The target is a polymerase nucleotidyl transferase domain-containing protein from the Terrabacteria group.

Target sequence: MIEEIRRFMRRVGVVHAIFFGSRQRGDNRPHSDLNLVLLDERFAGQKLGRLLPELQEAWKIDLHLELLPSSPEEFEEMQEWNTLAREAAESGLHIDIQEDTNEECDR

Starting antibody Fv, numbered sequentially along each chain: VH: QVQLVQSGAEVKKPGSSVKVSCKASGGSSSNYDFSWVRQAPGQGLEWMGGISLKDGKANYAQKFQGRVTITADESTSTAYMELSSLRSEDTAVYYCARNPVNSFYPTLAYWGRGTLVTVSS VL: DIQMTQSPSTLSASVGDRVTITCRASEGIQDGLAWYQQKPGKAPKLLIYKADELVSGVPSRFSGSRSGTEFTLTISSLQPDDFATYYCQQGYSLPSTFGGGTKVEIK

Here is the predicted structure of the unmutated complex.
Amino acid sequence: MIEEIRRFMRRVGVVHAIFFGSRQRGDNRPHSDLNLVLLDERFAGQKLGRLLPELQEAWKIDLHLELLPSSPEEFEEMQEWNTLAREAAESGLHIDIQEDTNEECDR
Amino acid sequence: QVQLVQSGAEVKKPGSSVKVSCKASGGSSSNYDFSWVRQAPGQGLEWMGGISLKDGKANYAQKFQGRVTITADESTSTAYMELSSLRSEDTAVYYCARNPVNSFYPTLAYWGRGTLVTVSS
Amino acid sequence: DIQMTQSPSTLSASVGDRVTITCRASEGIQDGLAWYQQKPGKAPKLLIYKADELVSGVPSRFSGSRSGTEFTLTISSLQPDDFATYYCQQGYSLPSTFGGGTKVEIK
């Protein structure tokens, strides 16, 4: 599952994600949602609303993705009132990829 | 399946406080938050605040900050909303509602029947 | 606070009519919009969440859609049970806010 998440992150160009919830813990039902936060400054503000369908389209696995694309600052603000965002921040597995960790990267 | 049983109607004087209770039948679950929404006669819906059962954190609409206190007692499966310094414009039906904590966009899936609070001088 | 501008405030329609109700958010709210139905003397009932997800047991004549910050509730063929007041609600940003409501009345 983490490899599939890393492939997704590469497809959408995001280097920091948080994977959390029952599927991350391993106590999930077979068809439970996959919960994922994508952290990138590009997601700040109203730009996020125009990107969300494209991000979902890049998810190629037959599982429902509960996705939050967010800037780091907006994610911290959401934690003040959103229970799921607090769970992600407090208990989530941080997944980081480096641009130089790709199989081949000239850039 | 989930039923929310609210305390009965109340008549209050200006300047006093009211505390409305909301009991979740079949016990409470940390998979749901409580929210409080009010509706003045003939008016729309107004979100007041909520509380997470997972960590006990409450949040409030700025309009009510300083006048509203939302608490929960997990042992009795009951949430409370207390509104102080009552005015006549606080006359409304006060609803409790619950949202599942499985979404970044919480929505109010279950509602109590409402508690009429009348503030008259 | 995010303002939810709901229109029209009142709508007269006949059984069988296609009914469209609109909410516009003052800022981006992603898919964080819900639609509720309320009948006199009753609590609101959730119809649609995440902009276009129909709650189990709600008739399929109800549908939701999104275009940017504009959200639409459609009733494809109005039935006698559908005469009620409808509210949208954003759940993306604190505080959560409702639209002003649309009363659907018999013509």

All structures and binding outcomes here come from computed predictions, not measurements.

## Heavy-chain 52 and 55

Q: How would heavy-chain S52D and D55Y change the interaction with the target?

A: They would weaken it sharply, the prediction says, leaving no reliable pose. In the starting design, Ser52 hydrogen-bonds to target Thr83 and Asp55 forms a salt bridge with target Arg86, which neutral tyrosine cannot replace.

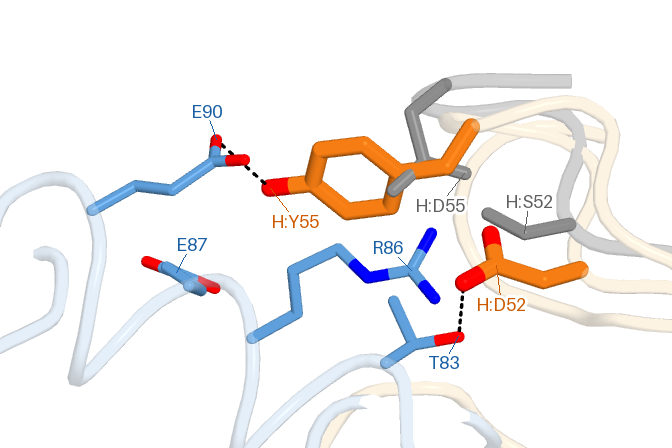
Heavy-chain S52D and D55Y near target Thr83 and Arg86, with old side chains gray, new ones orange and target residues blue. In every panel, a dashed line is a polar contact in that particular model; the discussion ignores those that don't recur across predictions.

## Heavy-chain 33, light-chain 30

Q: What happens to binding with heavy-chain D33Q and light-chain Q30I?

A: Predicted binding plummets, with no dependable placement. Asp33 normally hydrogen-bonds to target Thr83, while Gln30 rests against target Leu48 and Leu52. Either change could be responsible.

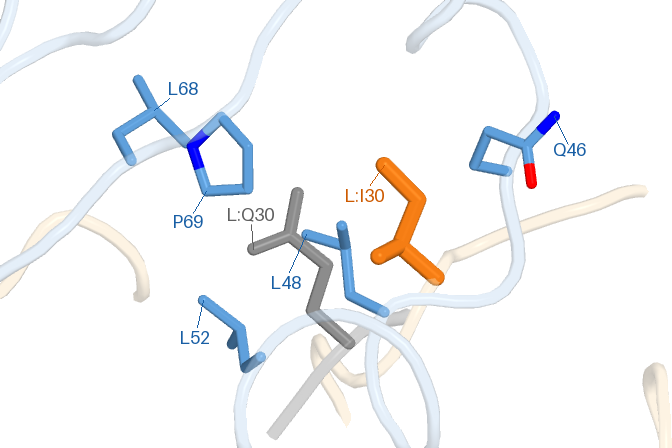
Light-chain Q30I beside target Leu48 and Leu52.

## Heavy-chain 57, light-chain 93

Q: Would I regret ordering heavy-chain K57L with light-chain S93P?

A: Probably; modelled binding gets much worse and the pose is uncertain. Leucine cannot reproduce Lys57's salt bridge and hydrogen bond to target Glu80. Ser93 only grazes target Trp81, but proline might distort its loop.

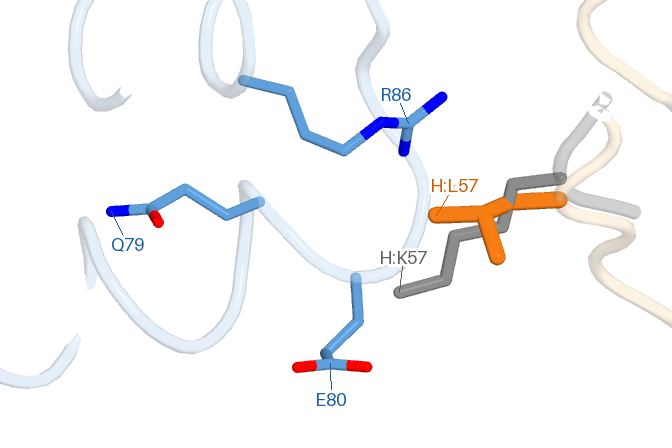
Heavy-chain K57L, overlaid on the earlier pose, near target Glu80 and Arg86.

## Light-chain 30 and 92

Q: What do light-chain Q30F and Y92W do to the strength of the complex?

A: They greatly weaken it in the prediction, and no convincing arrangement emerges. Gln30 meets target Leu48 and Leu52, and Tyr92 meets target Met78. Enlarging both may crowd the interface.

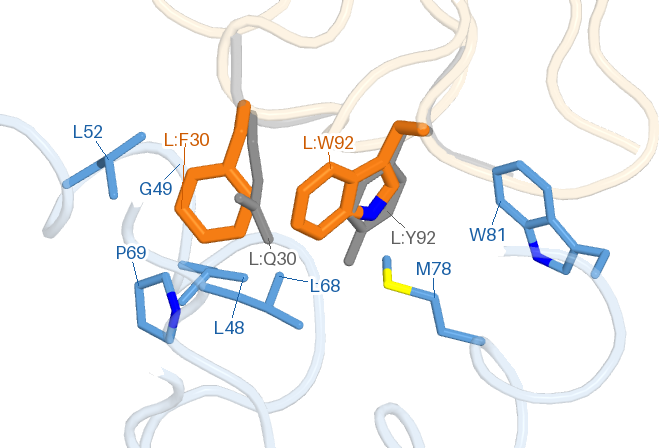
Light-chain Q30F and Y92W, overlaid on the earlier pose, near target Leu48, Leu52 and Met78.

## Heavy-chain 57 and 104

Q: Which binds more tightly, the heavy-chain K57I and F104V variant or the current lead?

A: The lead, by a wide predicted margin; the variant cannot be placed reliably. Phe104 in CDR-H3 nestles among target Phe20, Val37, Leu68 and Leu84, a greasy pocket that valine probably underfills. Isoleucine also removes the charge facing target Glu80.

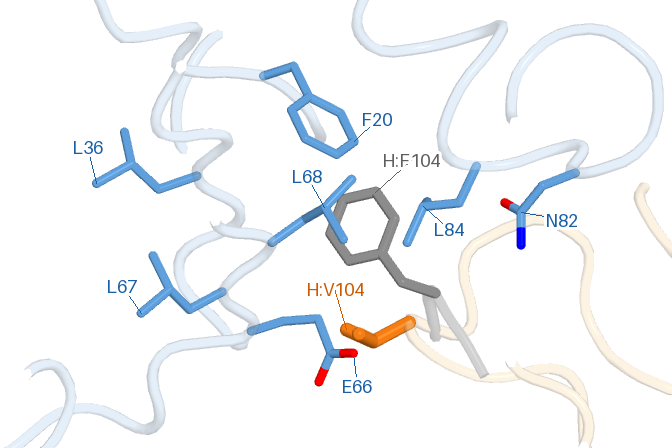
Heavy-chain F104V, overlaid on the earlier pose, among target Phe20, Leu68 and Leu84.

## Heavy-chain 57 and 106

Q: With heavy-chain K57R and P106L, would binding suffer?

A: No, predicted binding improves, making this the current lead. Arg57 keeps the salt bridge and hydrogen bond to target Glu80, and Leu106 takes over proline's contact with target Trp81.

The gain may come from adjustments nearby. Heavy-chain Phe104 reaches target Met78, heavy-chain Ser103 switches its hydrogen bond from target Glu66 to Asn82, and light-chain Tyr92 gains one to target Glu74. Heavy-chain Lys54, meanwhile, lets go of target Thr83 and Glu87.

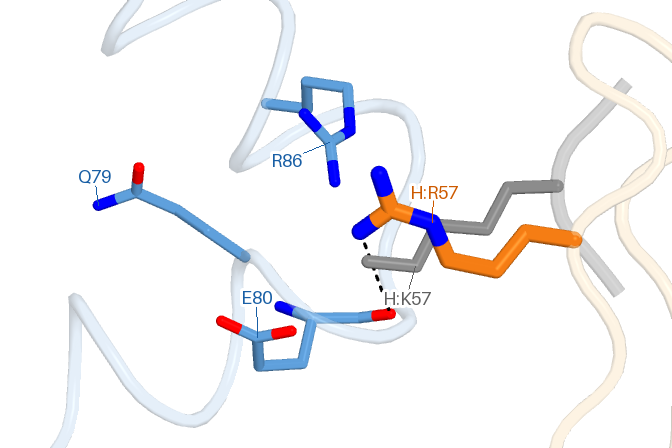
Heavy-chain K57R beside target Glu80 and Arg86.

## Heavy-chain 102, light-chain 91

Q: How would heavy-chain N102R and light-chain G91R change the interaction?

A: They are predicted to weaken it severely, with no trustworthy pose. Asn102 only brushes target Leu84, and Gly91 target Trp81. Long, charged arginines may not fit beside these hydrophobic residues.

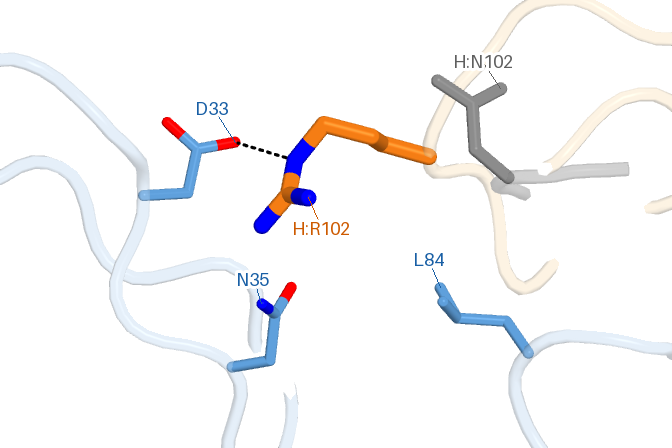
Heavy-chain N102R near target Asp33, Asn35 and Leu84.

## Heavy-chain 57, light-chain 28

Q: What happens to binding with heavy-chain R57E and light-chain G28E?

A: Computed binding drops steeply, and the antibody shifts. Glu57 loses arginine's bonds to target Glu80 and presumably repels it. Glu28, like the glycine before it, only skims the target around Gly45.

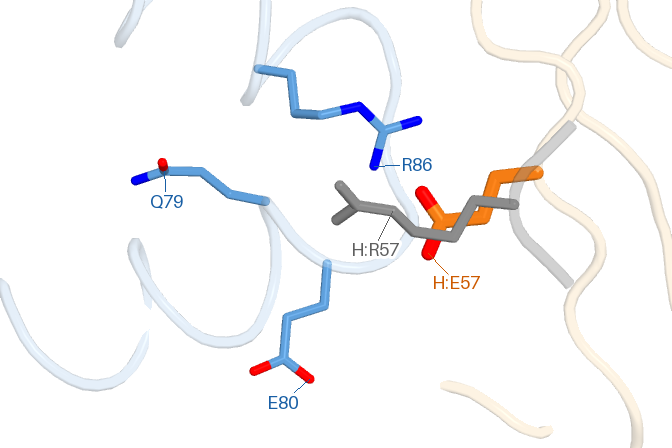
Heavy-chain R57E near target Glu80 and Arg86.

## Heavy-chain 106, light-chain 30

Q: Would I regret ordering heavy-chain L106F with light-chain Q30M?

A: Probably; predicted binding is far poorer and the pose unresolved. Phenylalanine may be too bulky where Leu106 meets target Trp81. Methionine also lacks the amide of Gln30, which in the lead hydrogen-bonds to target Pro69's backbone.

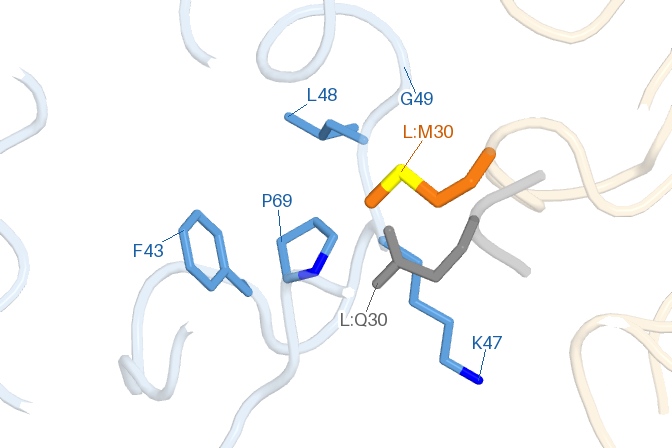
Light-chain Q30M near target Leu48 and Pro69.

## Heavy-chain 54 and 105

Q: What do heavy-chain K54Y and Y105H do to the strength of the complex?

A: They weaken the modelled complex considerably. Tyr54 adds contact with target Thr83, while His105, like Tyr105, hardly engages the target. Light-chain Tyr92 loses its bond to target Glu74, but these small differences don't explain such a drop.

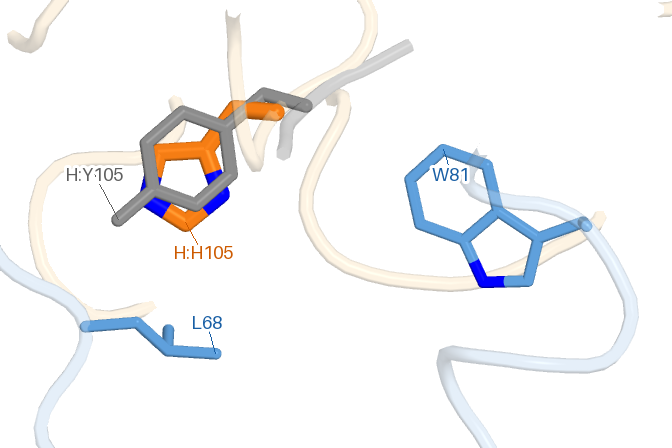
Heavy-chain Y105H near target Leu68 and Trp81.

## Heavy-chain 102 and 106

Q: Which binds more tightly, the heavy-chain N102Q and L106I variant or the current lead?

A: The lead is predicted to. Gln102 stays peripheral and Ile106 still meets target Trp81, but heavy-chain Phe104 loses target Met78 and light-chain Tyr92 loses target Glu74. CDR-H3 may be sensitive to small differences in shape.

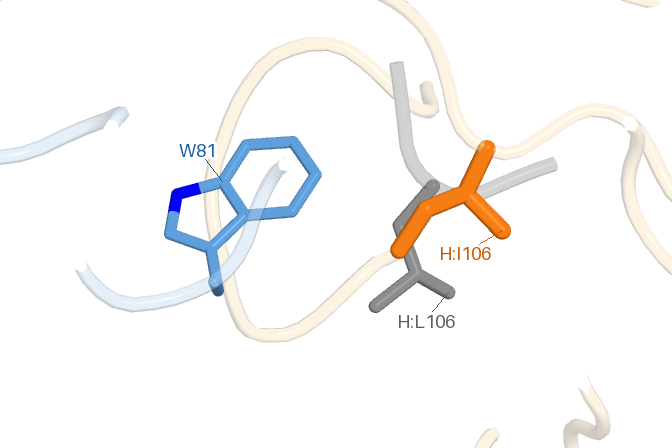
Heavy-chain L106I against target Trp81.

## Light-chain 30 and 93

Q: With light-chain Q30W and S93K, would binding suffer?

A: No, computed binding improves, and both changes join the lead. Trp30 keeps glutamine's hydrogen bond to target Pro69's backbone while spreading across target Phe43, Leu48, Gly49, Leu52 and Pro69. Its broad ring and NH donor seem to suit this patch. Where serine had no lasting contact, Lys93 forms a salt bridge with target Glu74, which light-chain Tyr92 releases. Either change, or both, could drive the gain.

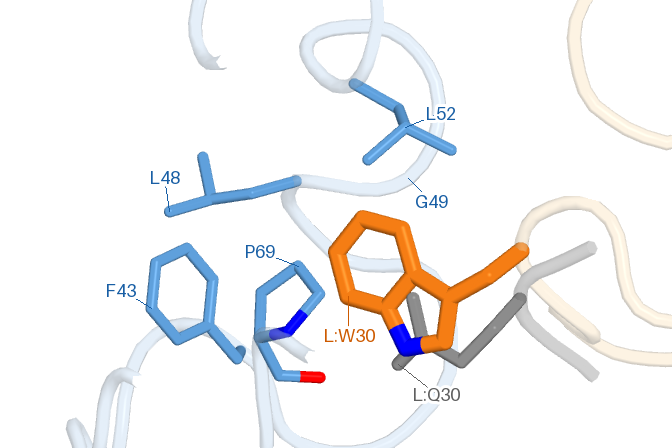
Light-chain Q30W against target Phe43, Leu48, Leu52 and Pro69.

## Light-chain 92 and 94

Q: How would light-chain Y92L and L94K change the interaction?

A: They are expected to strengthen it, and both carry forward. Leu92 keeps tyrosine's contact with target Met78 and adds Gln46. Lys94 still lies against target Trp81 but also pairs with Glu80, plausibly using its hydrocarbon stem for one and its charged tip for the other. Heavy-chain Trp47 and light-chain Ser96 also close in on target Trp81.

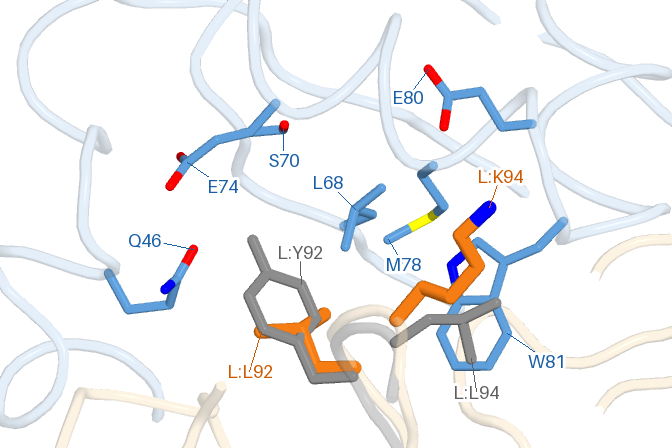
Light-chain Y92L and L94K near target Gln46, Met78, Glu80 and Trp81.

## Heavy-chain 55, light-chain 30

Q: What happens to binding with heavy-chain D55R and light-chain W30P?

A: Predicted binding falls heavily and the pose moves. Arg55 finds target Glu90 but sets a like charge beside target Arg86, aspartate's former partner. Pro30 covers less of tryptophan's patch and loses the hydrogen bond to target Pro69.

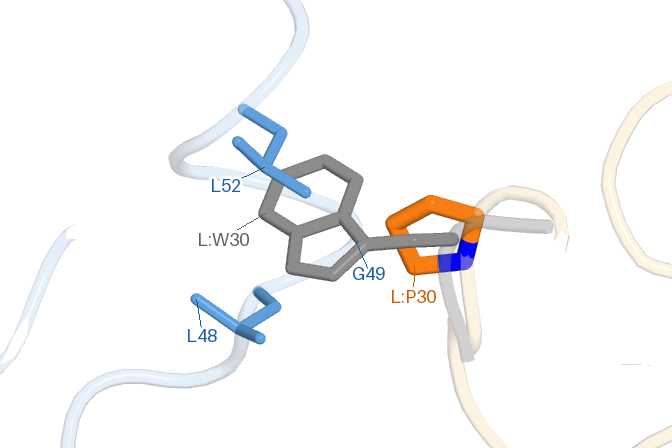
Light-chain W30P near target Leu48, Gly49 and Leu52, with the old binder overlaid on the new pose.

## Heavy-chain 104 and 106

Q: Would I regret ordering heavy-chain F104S with L106V?

A: Probably; modelled binding gets worse. Ser104 adds hydrogen bonds to target Glu66 but gives up all of phenylalanine's hydrophobic packing, apparently a poor trade. Val106 still touches target Trp81, while light-chain Trp30 slips off target Leu48 and Leu52.

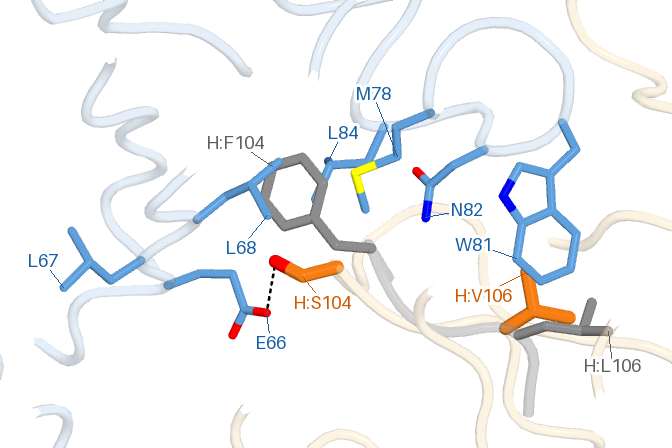
Heavy-chain F104S and L106V near target Glu66, Leu68 and Trp81.

## Heavy-chain 105, light-chain 30

Q: What do heavy-chain Y105F and light-chain W30A do to the strength of the complex?

A: They weaken it, as computed. Phe105 grazes target Asn82 just as tyrosine does, so alanine is the likelier cause. Of tryptophan's partners it keeps only target Gln46, and neighboring light-chain contacts fall away too.

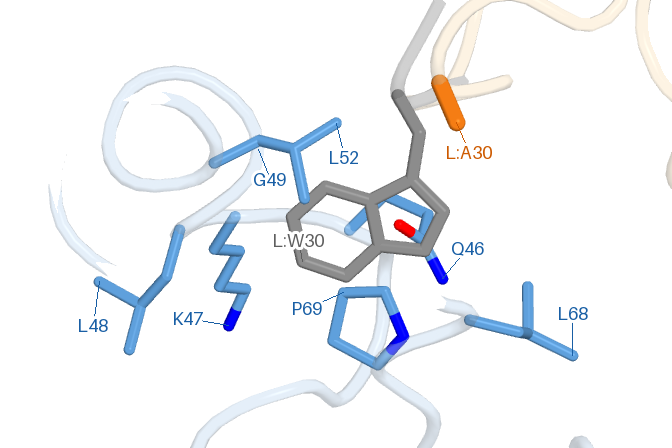
Light-chain W30A near target Gln46, Leu48 and Pro69.

## Heavy-chain 54 and 55

Q: Which binds more tightly, the heavy-chain K54R and D55E variant or the current lead?

A: Neither; the predictions look equivalent, so the lead stays. Glu55 preserves the salt bridge to target Arg86, though it nears the like-charged target Glu90. Lys54 hardly reaches the target, and Arg54 makes no stable contact.

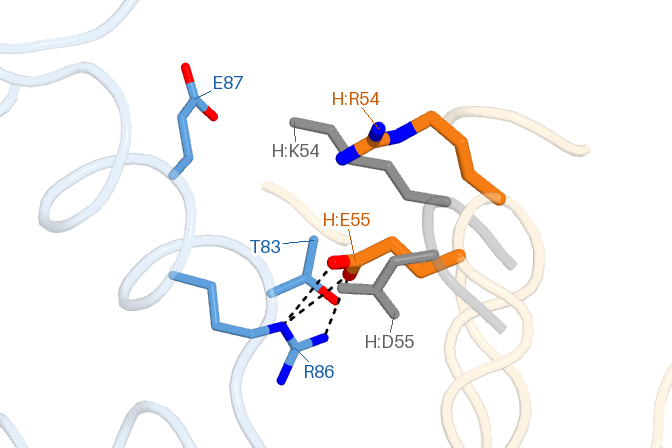
Heavy-chain K54R and D55E near target Thr83, Arg86 and Glu87.

## What the predictions favor

The best design combines heavy-chain K57R and P106L with light-chain Q30W, Y92L, S93K and L94K. It has a confidently modelled interface and far better predicted binding than the start.

Final sequence: VH: QVQLVQSGAEVKKPGSSVKVSCKASGGSSSNYDFSWVRQAPGQGLEWMGGISLKDGRANYAQKFQGRVTITADESTSTAYMELSSLRSEDTAVYYCARNPVNSFYLTLAYWGRGTLVTVSS VL: DIQMTQSPSTLSASVGDRVTITCRASEGIWDGLAWYQQKPGKAPKLLIYKADELVSGVPSRFSGSRSGTEFTLTISSLQPDDFATYYCQQGLKKPSTFGGGTKVEIK

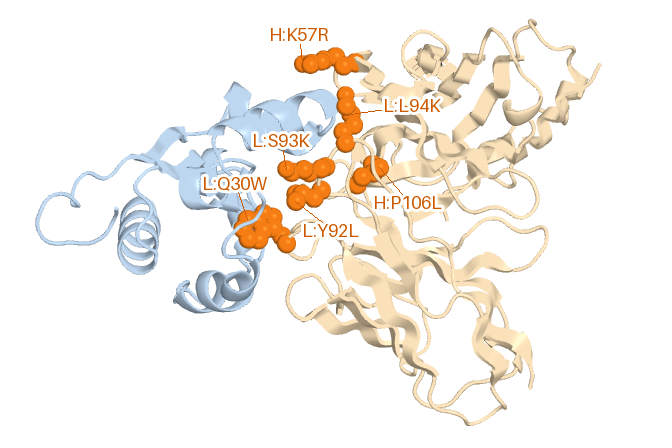
The final complex, with the target pale blue, the binder pale orange and changed side chains as orange spheres.

Since changes come in pairs, individual preferences are inferences. The predictions favor two aromatic anchors: heavy-chain Phe104 in the pocket lined by target Phe20, Val37, Leu68 and Leu84, and light-chain Trp30 across target Phe43, Leu48, Leu52 and Pro69. Leucines suit heavy-chain 106, against target Trp81, and light-chain 92, against target Met78.

Around these, they favor matched charges: light-chain lysines at 93 and 94 for target Glu74 and Glu80, and either acid at heavy-chain 55 for target Arg86. Heavy-chain 57 does best positively charged, although the final Arg57 lies against target Arg86 and no longer pairs with Glu80. Heavy-chain Asp33 and Ser52 keep their hydrogen bonds to target Thr83.

The predictions argue against shrinking either anchor, reversing the charge at heavy-chain 55 or 57, and putting arginines at heavy-chain 102 and light-chain 91 together. Hydrophobicity alone seems insufficient at light-chain 30, where variants carrying isoleucine, phenylalanine or methionine all fare poorly.